Designing a minibinder against a DUF4864 protein

The target is a DUF4864 domain-containing protein from Pseudomonadota.

Target sequence: MLKKLIRTLGLILVLSPMTAVSADSPASADAELMQGVISRQLDAFARGDASTAYAQASPVIQAKFENEDIFMAMVRQGYGVLIQPQRVEFLGPKETSNGPVFGVQVYAQDGSSWIAAYQMVRDQAENWRINGCQLMRVAGQAI

Starting binder: SSESSADVDELLDVLIKLIDAKNDGDGNDDEIRELLEELRRVAKELGAEVTFFFFFFGFSDDD

Structure prediction before any mutation:
């Protein structure tokens, strides 16, 4: 007795559901890489991991702050809102004539709301690094 | 519909213009002043007040 009936489920198909994984352009893949760099630095701040936080900074910033302890002292002095914020929201990169700027909304421990604009660059190994950060406080609770 | 992320995105757009104007060097004082006014106007439309802070972790423009 032979098994004759095989289904001929010719898998025809091409159901291409959506091969588009949404990365229509290289800029989207870069956005994920840039977000990872920023997120890693924020996580390092929260753990007190100065070495990891410093490693996310660009060579130019590392030349200005020659070791991780000097870098963290600057962060505590001027960028304390980025240390253990209550919440952050990643807004994504925007291209500018001076390279991409990645926006992050930061809700600091005291409840104040900030926008952090991270200036991003690629180093010689083509890894994204943080080349600057400008803070703008948003008062009045516009949510 | 009111999207607070769209509102924050508008503030970020103006902030980026301000950062670019500052990165392009001196001589942009009038443009920077106008961008600060635009920033305050956009914030006011959103029911907010903004203060811009500029510290040493920034611009590789070397000044």
């Amino acid at each position: 007795m032979l098994k004759k009936l095989i289904r001929t489920l010719g898998l025809i198909l091409v159901l291409s559901p959506m091969t588009a994984v949404s990365a229509d352009s290289p800029a989207s893949a870069d956005a994920e890489l840039m977000q990872g760099v920023i997120s890693r630095q924020l996580d390092a701040f929260a753990r007190g991991d100065a070495s990891t936080a410093y490693a996310q900074a660009s060579p130019v910033i590392q030349a200005k702050f020659e070791n991780e302890d000097i870098f963290m002292a600057m962060v505590r002095q001027g960028y304390g809102v980025l240390i253990q914020p209550q919440r952050v929201e990643f807004l994504g990169p925007k291209e500018t004539s001076n390279g991409p700027v990645f926006g992050v909304q930061v809700y600091a421990q005291d409840g104040s709301s900030w926008i952090a604009a991270y200036q991003m660059v690629r180093d010689q190994a083509e890894n994204w690094r943080i080349n600057g950060c400008q803070l703008m406080r948003v008062a009045g609770q516009a949510i | 519909s009111s999207e607070s992320s769209a509102d924050v995105d508008e503030l970020l757009d103006v902030l980026i213009k301000l950062i670019d104007a500052k990165n392009d060097g001196d001589g942009n004082d009038d443009e920077i002043r106008e961008l600060l006014e635009e920033l305050r106007r956009v914030a006011k439309e959103l029911g907010a007040e903004v203060t811009f802070f500029f510290f040493f972790f920034g611009f590789s423009d070397d000044d």

Every structure and binding effect described here comes from computation, not experiment.

What happens if we swap Leu12, which lies on the binder's first helix against the target's Lys94 and Gly103, for phenylalanine? Predicted affinity rises, and the L12F mutant becomes the parent sequence. The ring keeps both contacts and reaches the target's Leu91 and Val101 too. Glycine has no side chain, so Gly103 probably leaves a hollow that phenylalanine fills better than leucine.

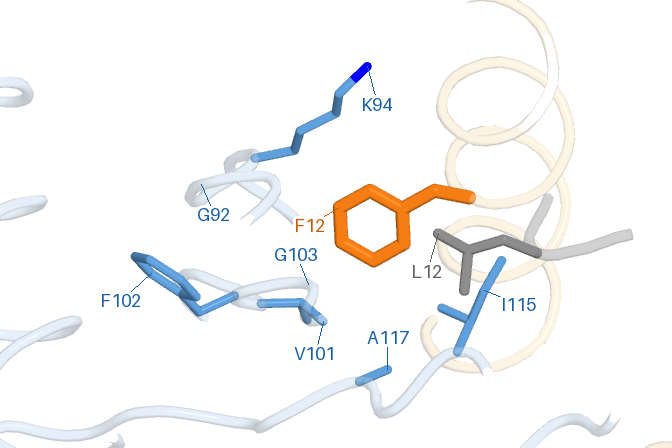
L12F, with the old side chain gray, the new one orange, and target residues including Lys94, Val101 and Gly103 blue. In every panel, a dashed line is a polar contact in that particular model; the description keeps to bonds found in a majority of the models.

What about A6G, L15Y and D20S together? Ala6 has no lasting contact, Leu15 touches the target's Ile115 and Met136, and Asp20 hydrogen-bonds to its Thr96, Ser97 and Asn98 loop. Predicted affinity falls sharply, and the mutant is dropped. Tyr15 keeps leucine's partners, but Ser20 only grazes the loop. Lost hydrogen bonds are a plausible cause, though glycine may also loosen the helix and the tyrosine hydroxyl may be awkward to bury.

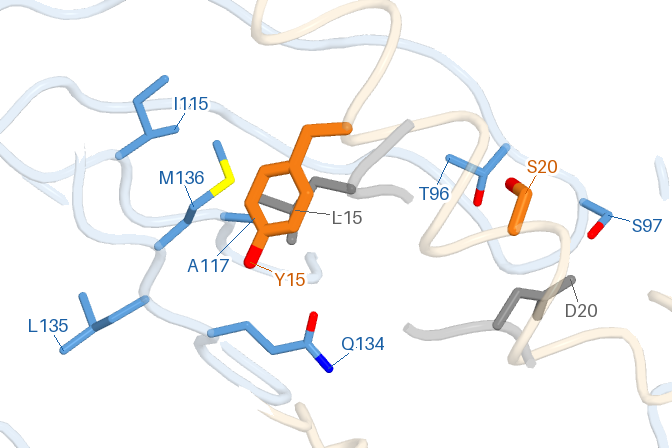
L15Y and D20S near the target's Ile115, Met136, Thr96 and Ser97.

How much do three charge changes, E49S, F59E and D61Y, matter? Glu49 pairs its backbone with the target's Ala139 and touches Ala142; Phe59 bonds through its backbone to the target's Lys64, which Asp61 brushes. Predicted affinity holds about level, so the parent sequence stays. Both backbone links survive, presumably because they depend little on the side chain, and Tyr61 finds no lasting partner.

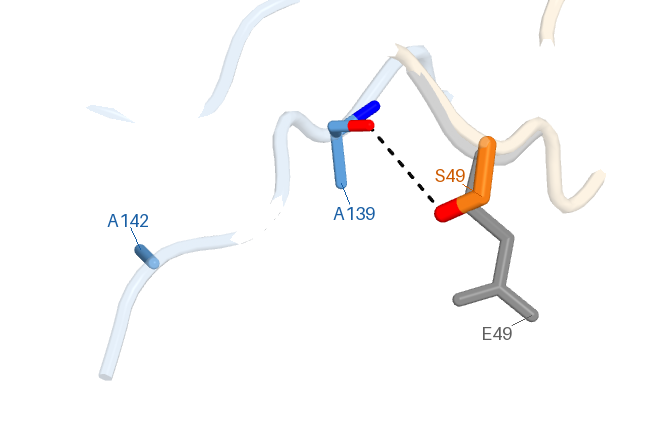
E49S beside the target's Ala139 and Ala142.

On the binder's strand, Val50 rests against the target's Met136 and Val138. What follows from V50A, along with A6V away from the interface? The predicted effect is negative, and neither swap is kept. Ala50 reaches Met136 but not Val138, suggesting a cost in hydrophobic packing, although valine at position 6 may also suit the helix poorly.

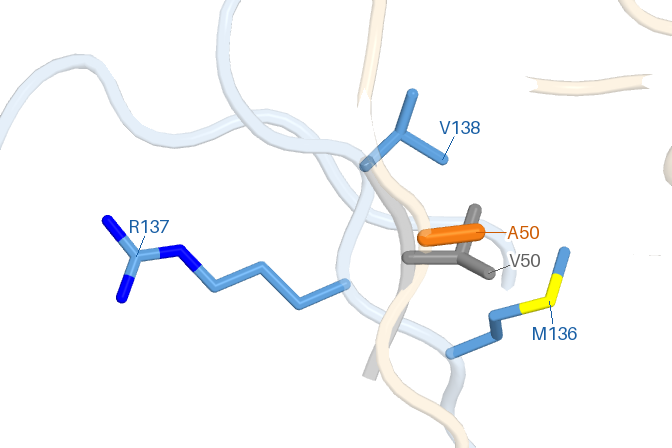
V50A with the target's Met136, Arg137 and Val138.

Ile16 of the binder touches the target's Lys94 and Val101, while Phe53 lies against the target's Trp114 and pairs backbones with Leu135. How does the I16V, F53Y mutant fare? It is expected to be a stronger binder and becomes the parent sequence. Val16 keeps the same partners, and Tyr53 adds packing against Leu135. Tyrosine may suit a partly exposed strand edge, but either swap could be responsible.

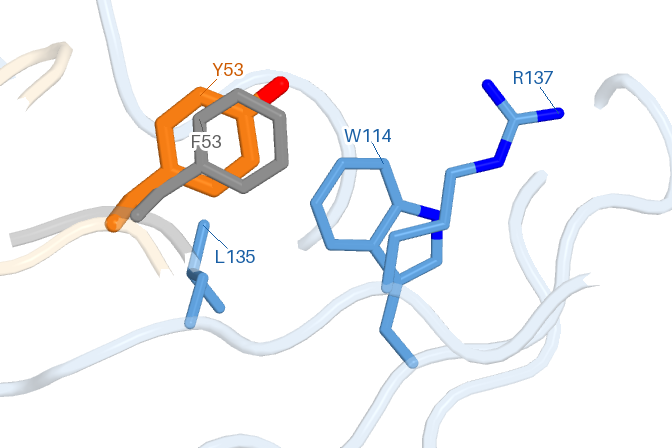
F53Y beside the target's Trp114, Leu135 and Arg137.

Where do K44R, E49S and F52L take us? Lys44, on the second helix, has no regular partner, Glu49 pairs with the target's Ala139, and Phe52 leans on its Gln134. Predicted affinity rises, and all three swaps are carried forward. Arg44 stays unengaged, Ser49 keeps the pairing, and Leu52 packs against the target's Met136 instead. Methionine is plausibly a better neighbor for a nonpolar side chain than glutamine, though no mutant isolates that swap.

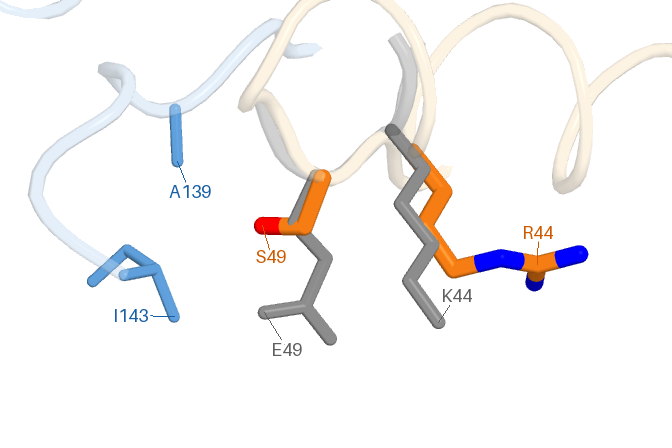
E49S and K44R with the target's Ala139 and Ile143.

The binder's Leu15 now touches the target's Ala117 and Met136. What would you expect of L15F? The predicted effect is about neutral, and leucine stays. The ring adds the target's Ile115, Gln134 and Leu135, while binder Ile19 loses touch with target Val101. Gains and losses may offset each other; wider contact need not raise predicted affinity.

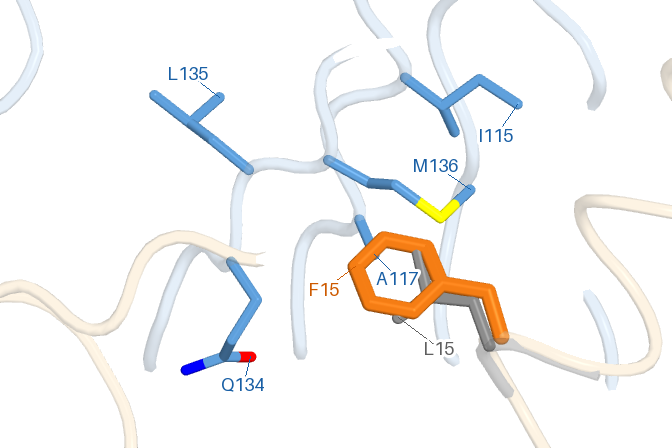
L15F among the target's Ile115, Ala117, Gln134, Leu135 and Met136.

Binder Val8 sits against the target's Leu91, Gln105 and Ile115, whereas binder Ser5 and Glu45 lack stable contacts. What do S5P, V8I and E45D do? Predicted affinity scarcely moves, and none is adopted. Ile8 meets the same residues as valine, so its extra carbon seems to find nothing new.

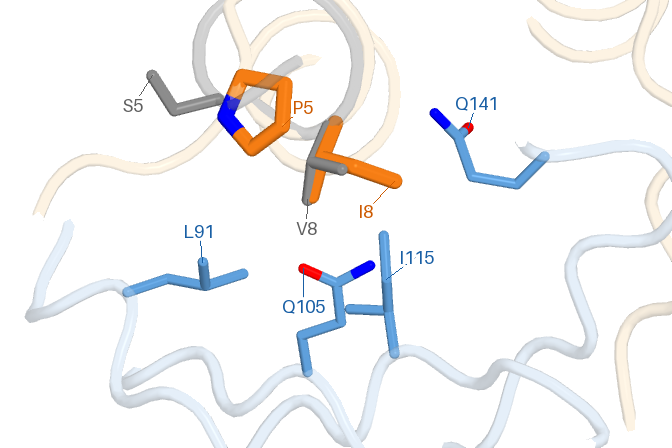
V8I and S5P with the target's Leu91, Gln105, Ile115 and Gln141.

In the binder's tail, Phe55 only skims the target's Tyr79 and Gln134. What if F55P stiffens the backbone there? Predicted affinity is essentially unchanged, and the parent sequence stands. Pro55 settles against Tyr79, and the aromatic ring appears dispensable at this position.

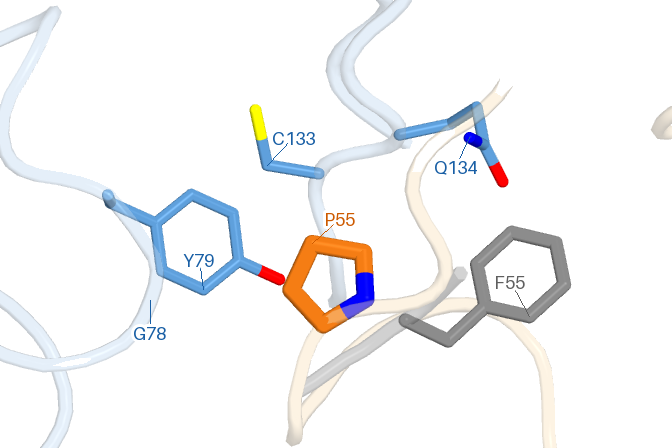
F55P near the target's Gly78, Tyr79 and Gln134.

How about E3K, L15I and I19V? Glu3 is off the interface, Leu15 meets the target's Ala117 and Met136, and Ile19 meets its Val101, Gln119 and Gln134. This mutant is expected to be a weaker binder and is set aside. Ile15 trades Ala117 for Ile115, and the shorter Val19 loses Val101. Since L15F shed that same contact without a predicted penalty, the loss may matter only when nothing compensates; isoleucine's branching near the backbone could also fit less well at position 15.

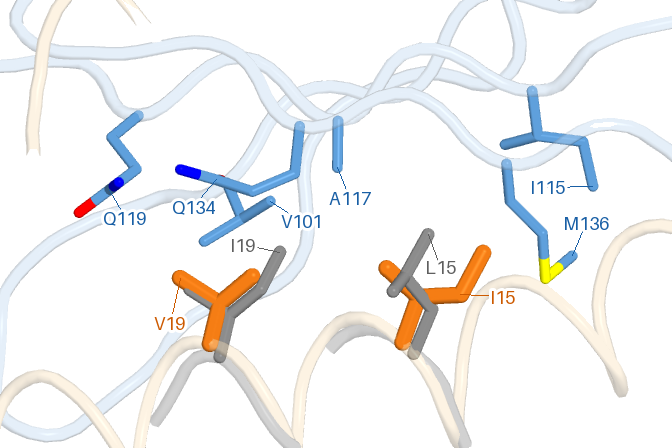
I19V and L15I facing the target's Val101, Ile115, Ala117 and Met136.

Binder Asp20 hydrogen-bonds to the target's Ser97 and Asn98, Ser49 pairs with target Ala139, and Phe55 makes only glancing contact. What comes of D20N, S49Y and F55Q? Predicted affinity stays much the same, as does the parent sequence, which takes none of them. Asn20 bonds to the target's Thr96, Ser97 and Asn98, Tyr49 keeps the pairing, and Gln55 has no lasting partner. That target loop seems to need hydrogen bonds more than a negative charge.

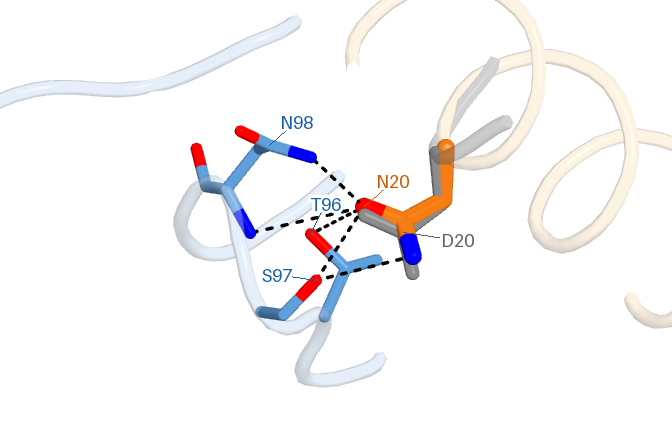
D20N at the target's Thr96, Ser97 and Asn98.

What happens with E3Q, F12Y and G58M? Glu3 is unengaged, Phe12 covers the target's Leu91, Lys94 and Val101 through Gly103, and Gly58 lightly touches its Ile61, Lys64 and Gly132. The predicted effect is negligible, and the swaps are left behind. Tyr12 hydrogen-bonds to the target backbone at Gly92, Val101 and Gly103 but loses some packing, while Gln3 and Met58 hold no contacts. The new bonds may merely repay the cost of taking a hydroxyl out of water.

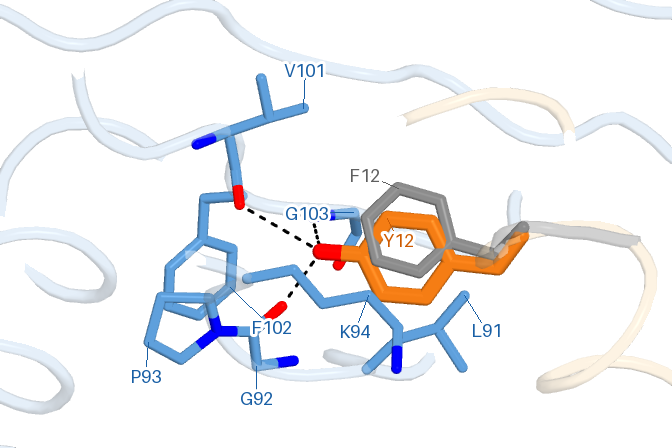
F12Y among the target's Leu91, Gly92, Lys94, Val101 and Gly103.

Binder Leu15 still touches the target's Ala117 and Met136, and Asp24 hydrogen-bonds to target Asn98. What if L15F comes with D24N? Predicted affinity is about the same, and neither is retained. Phe15 spreads out as before, and Asn24 bonds to the target's Ser97 as well as Asn98, again suggesting that this loop accepts an amide in place of an acid.

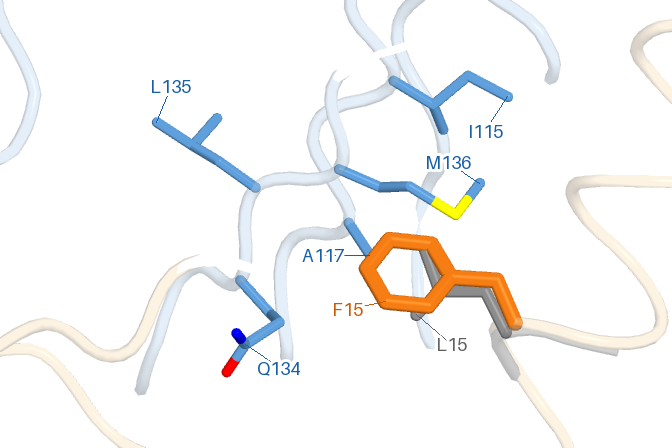
L15F with the target's Ile115, Ala117, Gln134 and Met136.

The binder's Phe57 nestles among the target's Ile61, Phe65, Met74, Tyr79, Ile130, Gly132 and Cys133. How does this pocket respond to F57W? The mutant is expected to bind about equally well, so phenylalanine remains. Trp57 gains the target's Phe71 but loses Ile61 and Phe65, apparently an even exchange of hydrophobic surface.

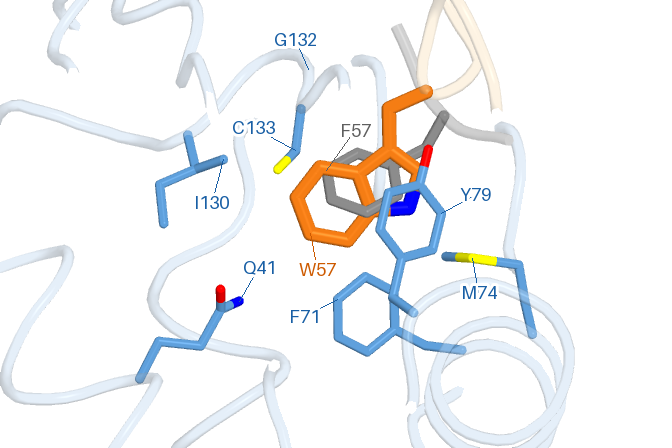
F57W among the target's Phe71, Met74, Tyr79 and Ile130.

What does V8I do when paired with G27S, given that Val8 touches the target's Leu91, Gln105 and Ile115 and Gly27 sits in a binder loop off the interface? Predicted affinity shows no real change, and both are passed over. Ile8 keeps those partners and Ser27 gains none, so either branched side chain seems adequate at position 8.

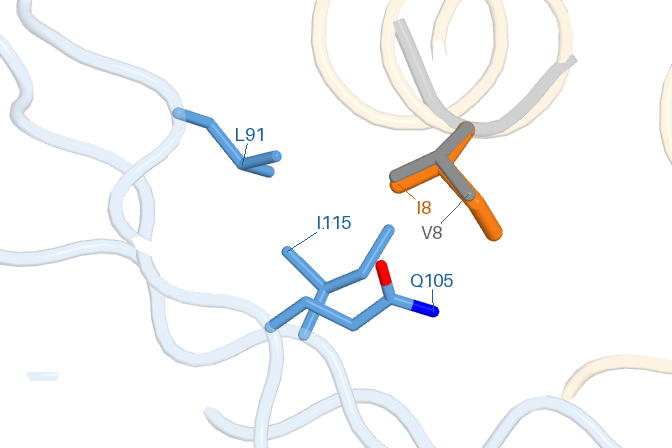
V8I beside the target's Leu91, Gln105 and Ile115.

Leu46, on the binder's second helix, just brushes the target's Gln141. What is the effect of L46S? Predicted affinity is roughly steady, and the parent sequence is kept. Ser46 makes no lasting contact, and binder Asp9 loses its salt bridge to target Lys94, hinting that neither interaction is essential.

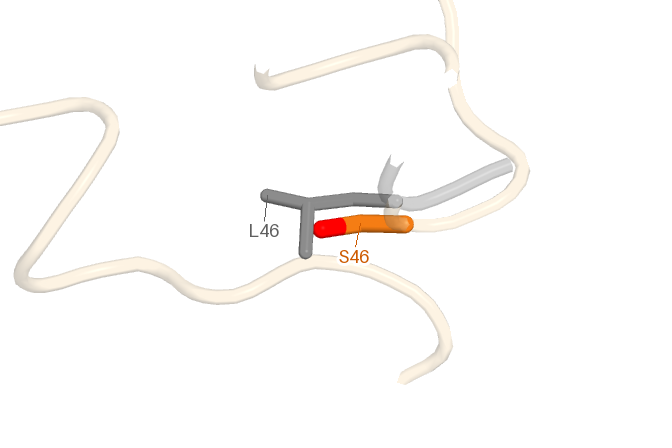
L46S, with no target residue near enough to draw.

The best design overall carries L12F, I16V, K44R, E49S, F52L and F53Y. It is expected to be a far stronger binder than the start, and its interface is modelled with confidence.

Final binder: SSESSADVDELFDVLVKLIDAKNDGDGNDDEIRELLEELRRVARELGASVTLYFFFFGFSDDD

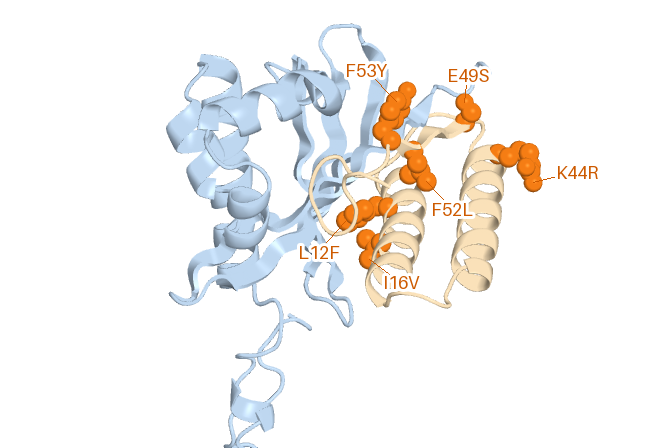
The final complex, with the target pale blue, the binder pale orange and the changed side chains as orange spheres.

So what does this target want? Along the binder's first helix, the predictions favor an aromatic ring at position 12 over the target's Gly103, the only gain traced to a single swap. Around it they favor hydrophobic side chains: valine or isoleucine at 8, leucine or phenylalanine at 15, and isoleucine at 19. Position 20 suits aspartate or asparagine, which can hydrogen-bond to the target's Thr96 to Asn98 loop.

They also favor a binder strand whose positions 49, 51 and 53 pair with the target's Ala139, Arg137 and Leu135. Position 49 tolerates varied side chains, while the best design has Val50 and Leu52 against target Met136 and Tyr53 against target Trp114. Beyond the strand, a large aromatic at 57 fills the target's pocket around Met74 and Tyr79.

The predictions argue against shortening the side chains at 19, 20 or 50, and against tyrosine or isoleucine at 15, though each of those warnings comes from a mutant with several swaps.